# Fitting a Minibinder to Glycine Cleavage System H Protein

The surface this binder covers on the glycine cleavage system H protein is a stretch of β-strands and loops with a helical region alongside. Exposed hydrophobic side chains lie there among aspartates and glutamates. The binder, an 88-residue miniprotein, meets them with a four-stranded sheet.

Target sequence: MSIPKDLRYSGEHEWVKVEGEKARIGITHFAQSELGDIVFVELPEVGAEIKADEPFGSVESVKTVSELYAPINGTVVEVNEDLDDSPEFVNESPYEKAWMIVVEPSDASEIEKLMTAEQYEEMTQED

Starting binder sequence: RRLRTLFKLEDPDDGITVRAAARLNDDGPPPFIFYRVRFRRGGHRLRIRYRERIDRRDLPDAERRAREKARRLARRGRALFRRLLRRR

Modelled complex:
């Protein structure tokens, strides 16, 4: 399915969109399809510090509970409160309505180390 | 459609904010109710997740049953949360 070309991707299926000095983060279409219907989303609070490769939140689907792993280091400056009432946006609109957090990166150069859309696409097809 | 919110509530009683929600998935056999109860006081938090099967014949009562279960989860969680907040 769609893998937006203007985003960067982690091996844990999070996407990152650079927005000036900030970065917007969510999970990919592939990730939500593997999880199934999302029941609850748990996100950090504004002001929380996230650390690369450590959990920043979680999602519960009808199948399982999965951790959300931070793709970069940073400070959370915005959280998508719509996901508390409408977790189905994760299934319906992973790249638009279901962004999860906006962070101020500790080191923006970390984003350039993430996968491009082409690299991510190749990884998801390596089964 | 497939996941339906049965209820949401917020109770800021006693300086502890409790937020509970339950959602029903009746697509698969068997149907399930998923619960989340959050407790918060200042910078301290507790979260309870629970899920349970419900017979299809009981679906008309799902909201009532979920409210009763959530109330019990909230009571137990509030008691636990108070103990966690207290220093020995």
């Amino acid at each position: 399915m769609s893998i937006p070309k203007d985003l960067r991707y982690s091996g844990e299926h999070e996407w990152v969109k650079v927005e000036g000095e900030k970065a917007r983060i969510g999970i990919t279409h592939f990730a939500q399809s593997e999880l199934g219907d999302i029941v609850f989303v748990e996100l950090p609070e504004v002001g929380a510090e996230i650390k690369a490769d450590e959990p920043f939140g979680s999602v519960e689907s009808v199948k399982t509970v999965s951790e959300l792993y931070a793709p970069i280091n940073g400070t959370v400056v915005e959280v998508n409160e719509d996901l508390d009432d409408s977790p189905e946006f994760v299934n319906e609109s992973p790249y638009e309505k279901a962004w999860m957090i906006v962070v101020e990166p500790s080191d923006a150069s970390e984003i350039e180390k993430l996968m491009t859309a082409e690299q991510y696409e190749e990884m998801t097809q390596e089964d | 459609r497939r996941l339906r919110t049965l209820f949401k509530l917020e109770d800021p009683d006693d300086g502890i904010t409790v937020r509970a929600a339950a959602r029903l998935n009746d697509d698969g056999p068997p149907p399930f109710i998923f619960y989340r109860v959050r407790f918060r006081r200042g910078g301290h938090r507790l979260r309870i997740r629970y899920r349970e099967r419900i017979d299809r014949r009981d679906l008309p009562d799902a909201e009532r049953r979920a409210r009763e279960k959530a109330r019990r989860l909230a009571r137990r969680g509030r008691a636990l949360f108070r103990r966690l907040l207290r220093r020995r």

Nothing here is measured; every structure and every effect is a computed prediction. Each round changes the parent sequence, meaning the best design so far, and is compared with it. Substitutions always refer to the binder.

## The surface around F40 and E42

Round 1 makes A21->T, which should come out about level with the parent sequence if tested. On binder strand 2, alanine rests against the target's F40, and threonine does the same. The site appears to accept a slightly larger side chain without rewarding it, so the parent sequence is unchanged.

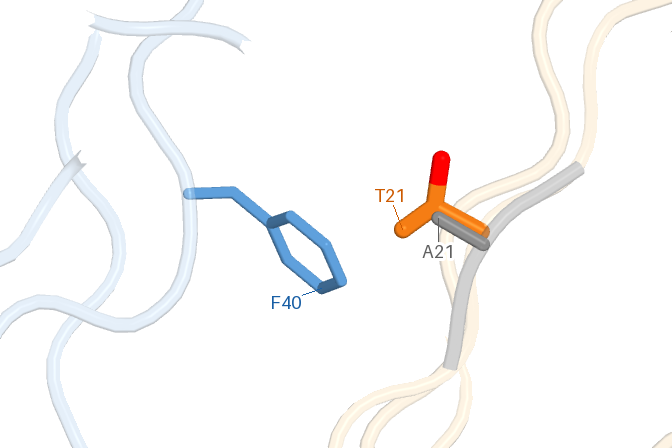
A21->T beside target F40, with the old side chain in gray, the new one in orange and target residues in blue. These views use one predicted model apiece and draw its polar contacts as dashes; the text counts only contacts that most of the models share.

Round 2 combines L3->W, K8->N, R45->L and R49->K, and predicted binding goes down steeply. In the parent sequence, binder L3 lies against target D37, V39 and V62, K8 pairs with D85, and R45 grazes E45. Binder R49 hydrogen-bonds to target S58, pairs with E60 and leans on V65. The variant cannot be placed reliably. Added bulk, lost charge or lysine's smaller hydrogen-bonding group could each be responsible, and the set is dropped.

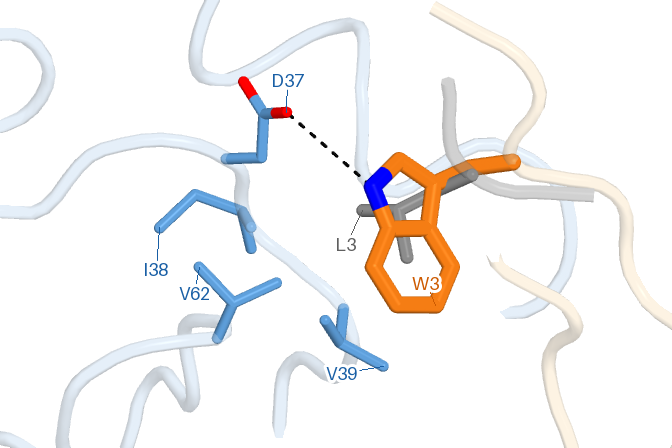
L3->W with target D37, I38, V39 and V62.

With R47->V in round 3, modelled binding to the target gets much better. The arginine, on binder strand 4, lies against target E42 and forms a salt bridge with it; valine keeps only the packing. Binder R45 now pairs with E42 and hydrogen-bonds to the backbone of target L43, while binder L3 leaves target D37. Valine suits β-strands, and it may also relieve crowding among the arginines around E42. This variant becomes the parent sequence.

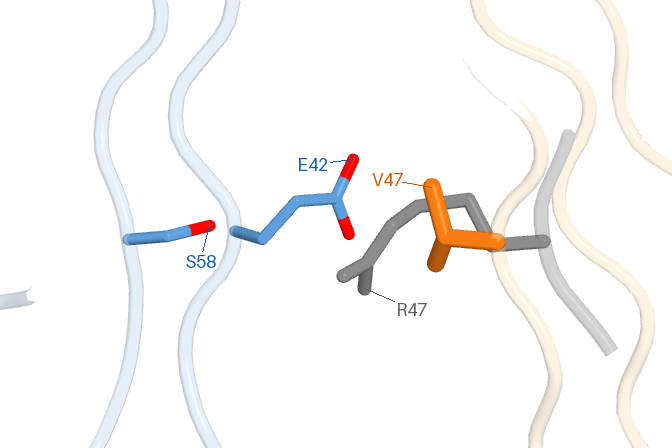
R47->V with target E42 and S58.

## The arginines across the sheet

Round 4 brings R23->K, R36->M, R45->L and R49->L, and the predicted interaction is severely undermined. Before the change, binder R23 lies across target V39, F40 and P87 and pairs with E88. Binder R36 covers target F40 and E42 and pairs with E42 and D84, while R45 and R49 engage E42 and E60. No dependable complex emerges afterward. Methionine and leucine cannot form salt bridges, a plausible handicap on an acidic surface, though no single substitution can be blamed. None is kept.

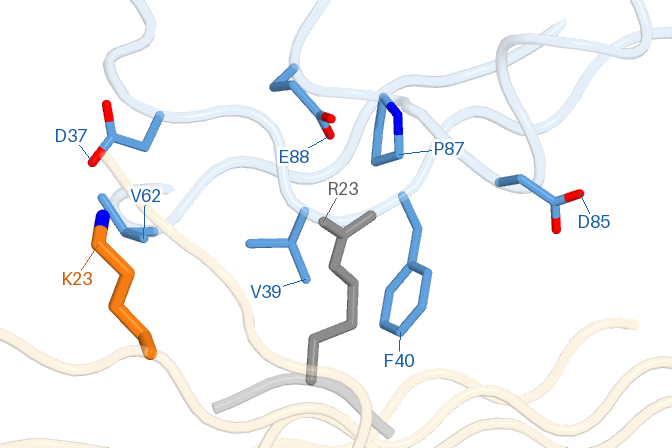
R23->K with target D37, V39, F40, V62, D85, P87 and E88, the variant laid onto the earlier design's pose.

Round 5 tries R23->V alone, which is expected to come out behind the parent sequence. Valine still touches target V39 and F40, but the contact with P87 and the salt bridge to E88 disappear. Arginine probably suits this strand 2 position because its long stem covers hydrophobic surface while its tip reaches the helical region. R23 stays.

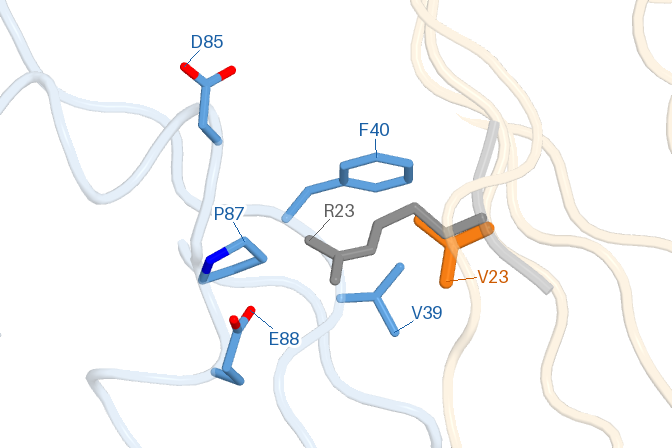
R23->V with target V39, F40, D85, P87 and E88.

In round 6, with A21->L, N25->D, R38->F and R49->H, computed binding falls sharply. In the parent sequence, binder A21 touches target F40, N25 touches V62, R38 pairs with E42 and D84, and R49 engages S58, E60 and V65. The variant has no well-defined placement. Removing two arginines and adding an aspartate should weaken attraction to an acidic target, although leucine's bulk may also matter. The set is discarded.

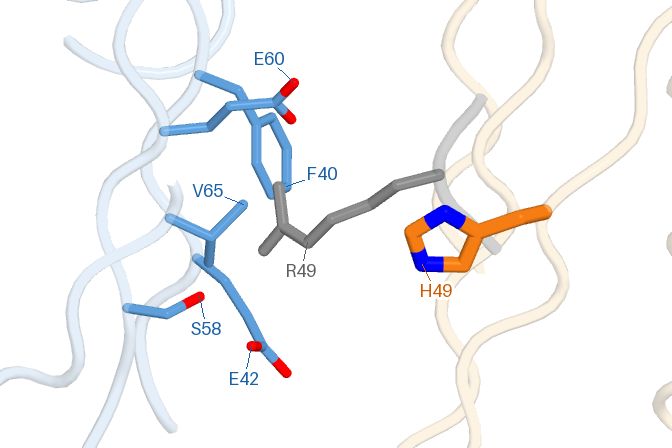
R49->H with target F40, E42, S58, E60 and V65.

## The region around V62

Round 7 makes F34->V, and predicted binding gets much worse. The phenylalanine, on binder strand 3, spans the target's V39 and V62; with valine, the binder no longer settles convincingly on the target. Both side chains are hydrophobic, so the likely difference is the ring's reach and flat surface. F34 is retained.

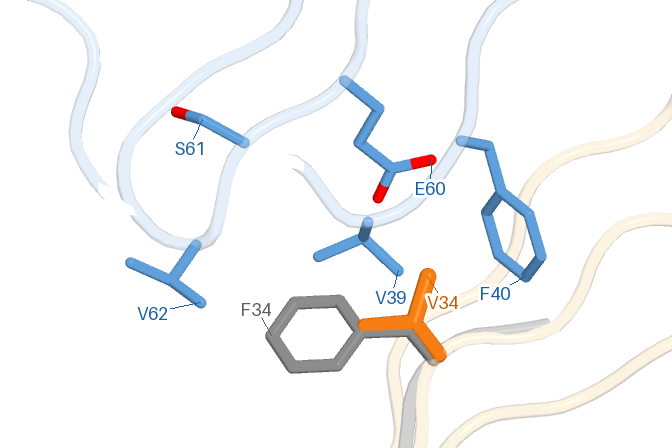
F34->V with target V39, F40, E60, S61 and V62, the variant laid onto the earlier design's pose.

Under round 8's R2->Q, A22->P, F34->Y and R38->G, the modelled interaction is badly weakened. Binder R2 originally just brushes target E88 and E92, and A22 brushes F40, whereas F34 covers the two valines and R38 pairs with E42 and D84. The variant's position on the target is uncertain. Proline and glycine both tend to destabilize strands, so this result says little about tyrosine at 34. The parent sequence stands.

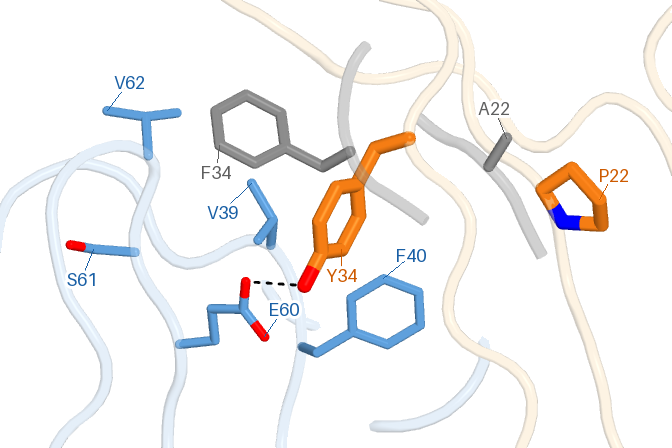
F34->Y and A22->P with target V39, F40, E60, S61 and V62.

Round 9 joins K8->Y, A21->S and N25->F, a variant predicted to trail the parent sequence. Binder F25 adds target D37 to the V62 contact that asparagine makes. However, Y8 only skims target D85 where lysine forms a salt bridge, and S21 has little hold on F40. Elsewhere, binder R19 pairs with D85 and R36 hydrogen-bonds to the backbone of target V41. The losses may outweigh these gains, and the set is not kept.

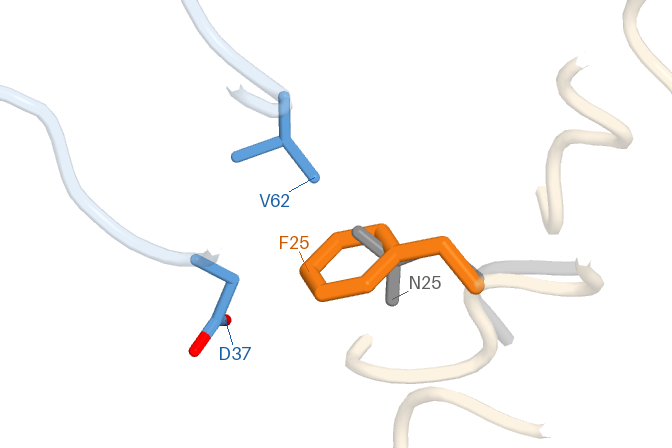
N25->F with target D37 and V62.

Round 10 makes R51->D, and expected binding drops a long way. This strand 4 arginine pairs with target E60 and donates hydrogen bonds to the backbone of S61 and V62. Aspartate can do neither and would bring negative charge toward E60, which probably explains why no credible binding arrangement is found. R51 remains.

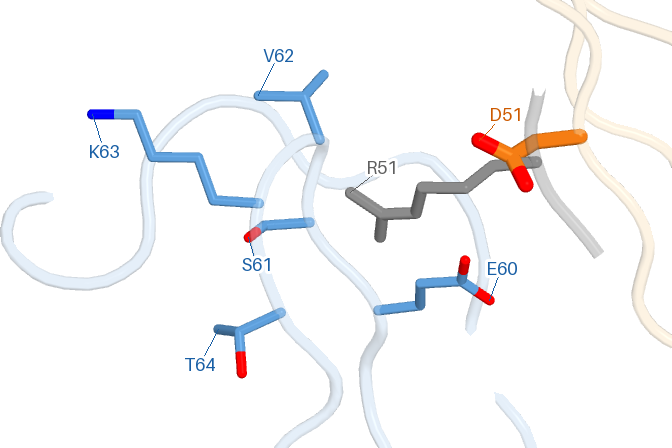
R51->D with target E60, S61, V62, K63 and T64.

## Binder strand 2 and its surroundings

With A21->T, N25->W, P29->R and R71->L in round 11, computed binding to the target gets better. Binder T21 keeps the contact with target F40, and W25 covers D37 as well as V62. Loop position 29 and helix position 71 have no consistent target contact before or after. Binder R23 and R36 gain hydrogen bonds to the backbones of target D84 and V41, respectively. Meanwhile, R23 loses its packing against V39 and its salt bridge to E88, and binder R38 lets go of D84.

Tryptophan's broader coverage is a plausible contributor, especially as A21->T alone is neutral in round 1. Yet F25 touches the same residues in round 9's lower-ranked variant, so the credit belongs to the group. All four substitutions enter the parent sequence.

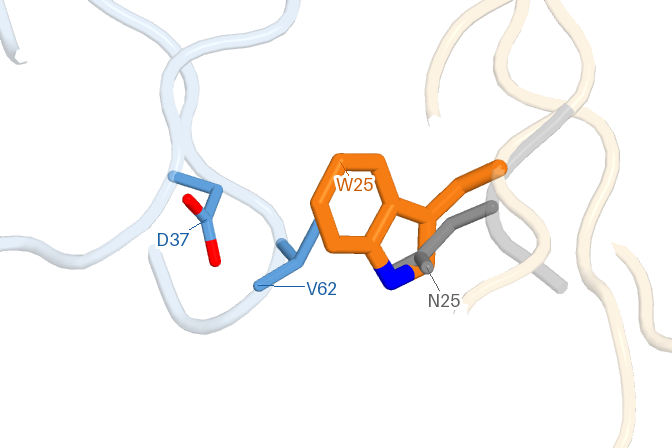
N25->W with target D37 and V62.

Round 12 applies R23->V, R40->K, H44->T and L80->E, and the predicted interaction suffers heavily. Binder R23 hydrogen-bonds to the backbones of target V39 and D84 and lies against F40 and P87; valine touches only V62. Binder K40 fails to keep arginine's hold on target E45, while positions 44 and 80 stay clear of the target. Elsewhere, binder R1 pairs with target D37, but L3 leaves V39, R45 loses the L43 backbone, and binder E10 approaches the like-charged D84. These changes suggest a shifted binder, and the variant is set aside.

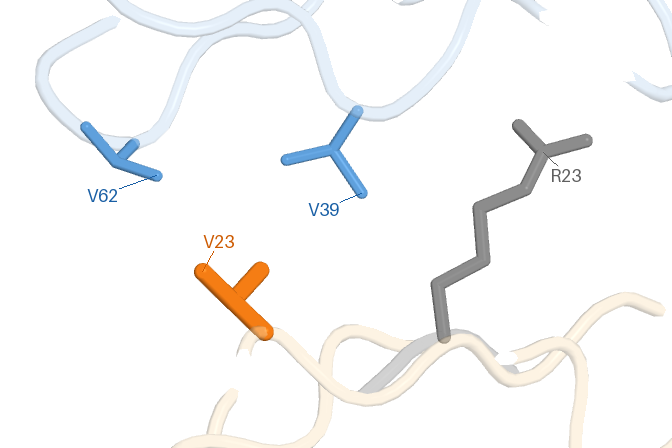
R23->V with target V39 and V62, the old binder laid onto the new pose.

Round 13 combines R23->Y, F34->N and R49->S, which should fall far behind the parent sequence if tested. Together they remove the binder arginine that reaches target D84 and P87, the ring over V39 and V62, and the arginine serving S58, E60 and V65. No trustworthy complex is predicted. This agrees with the single substitutions at 23 and 34, without separating the three effects, and none is adopted.

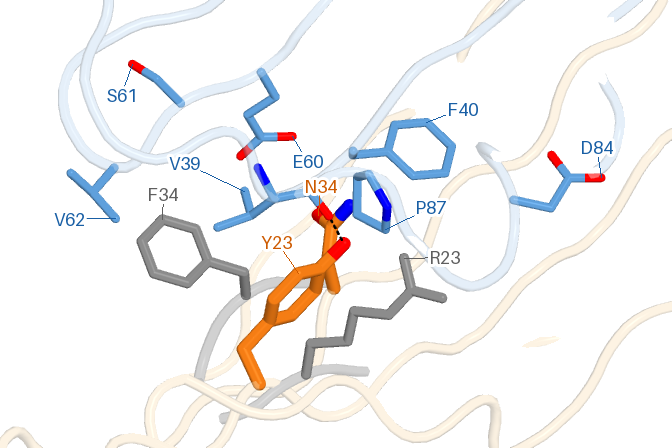
R23->Y and F34->N with target V39, F40, E60, S61, V62, D84 and P87.

## The acidic rim and the hydrophobic patch

In round 14, with R2->E, K8->N and R38->Y, modelled binding goes down greatly. Binder position 2 loses its slight contact with target D37. N8 merely brushes D85, where lysine pairs with both D84 and D85, and Y38 grazes E42 and E45 in place of a salt bridge to E42. Binder R36 also loses the target's V41 backbone, and R45 loses its pairing with E42. Stripping positive charge from this face is the likely cause, and the set is dropped.

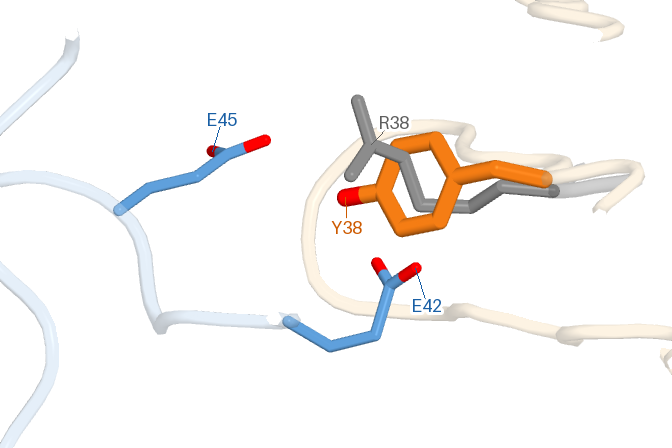
R38->Y with target E42 and E45.

For round 15's L3->F, K8->L, R23->D and R40->V, predicted binding gets far worse. In the parent sequence, binder L3 touches target V39, K8 pairs with D84 and D85, R23 reaches the V39 and D84 backbones, and R40 pairs with E45. The variant cannot be positioned with any certainty. It loses three positive charges and places an acid near the target's aspartates, which may be enough to explain the result. It is not carried forward.

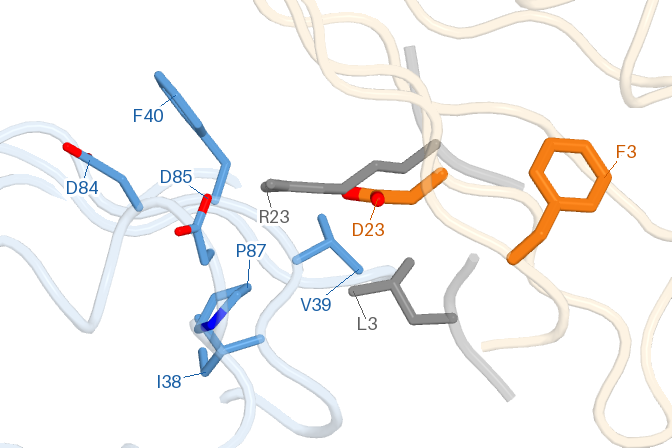
R23->D and L3->F with target I38, V39, F40, D84, D85 and P87.

Round 16 introduces P30->E, I48->V and R76->E, and the computed interaction is reinforced. These positions, in a binder loop, strand 4 and the helix, make no lasting target contact in either version. Elsewhere, binder W25 gains a hydrogen bond to target D37 and R38 regains its salt bridge to D84, while R40 packs less against E45. The effect may act through the binder's own fold, but the contacts do not establish how. The variant becomes the parent sequence.

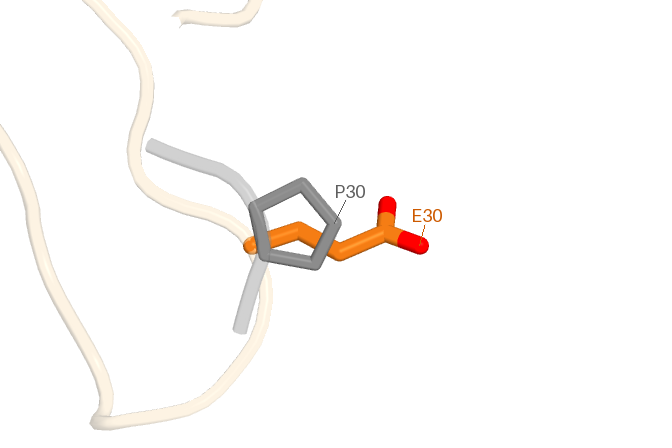
P30->E, with no target residue close enough to be drawn.

Round 17 makes F34->W, which is expected to come out behind the parent sequence. Tryptophan keeps target V39 and V62 and adds F40 and E60, and binder R40 settles against E45 again. However, binder R38 loses its salt bridge to target D84, and R51 loses its hydrogen bond to the V62 backbone. The larger ring may nudge the sheet out of position, so touching more residues need not mean a better fit. F34 stays.

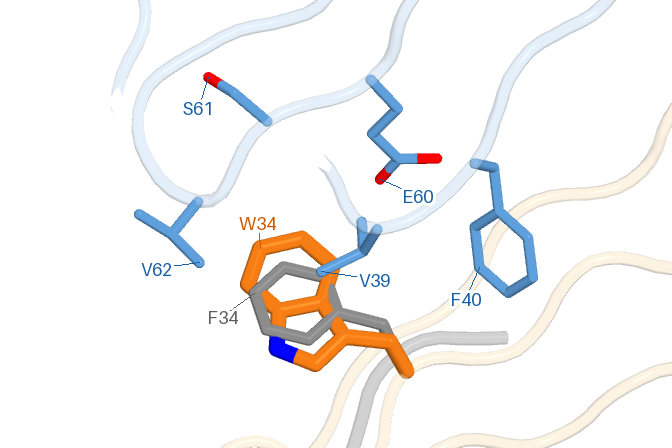
F34->W with target V39, F40, E60, S61 and V62.

## The interface as a whole

The best design is the round 16 variant, carrying A21->T, N25->W, P29->R, P30->E, R47->V, I48->V, R71->L and R76->E. It has a confidently modelled interface and is predicted to bind far better than the starting design.

Its sequence: RRLRTLFKLEDPDDGITVRATARLWDDGREPFIFYRVRFRRGGHRLVVRYRERIDRRDLPDAERRAREKALRLAREGRALFRRLLRRR

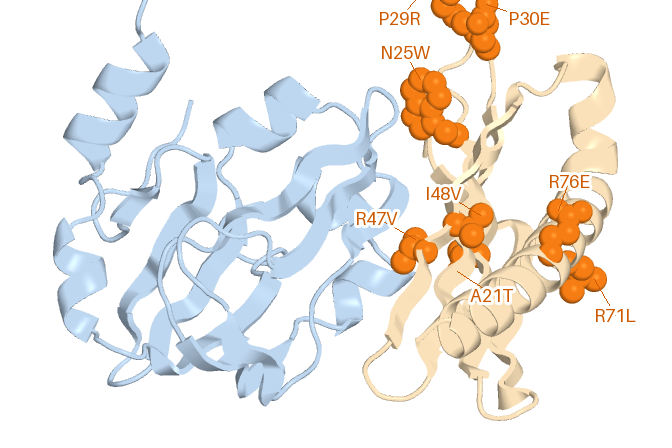
The whole final complex, with the target pale blue, the binder pale orange and side chains that differ from the start as orange spheres.

The predictions favor a close hydrophobic fit over the target's V39, F40 and V62. Phenylalanine at binder position 34 outranks both smaller valine and larger tryptophan. Around it, L3 touches V39, a small alanine or threonine at 21 meets F40, and W25 covers V62 and D37, though tryptophan's benefit is never isolated.

They also favor long, positive side chains facing the target's acids and exposed backbone. Single substitutions support binder R23, which reaches the V39 and D84 backbones, and R51, beside V62. Binder K8, R36, R38, R40 and R49 engage target D84, D85, E42, E45 and E60, but their support comes only from grouped changes. At binder position 47, next to target E42, compact valine is strongly preferred to another arginine.

On these predictions, the things to avoid are acids facing the target's acids, shortening R23, resizing F34 and removing several interface charges at once. Away from the contact face, added negative charge can be tolerated, as the glutamates at binder positions 30 and 76 suggest.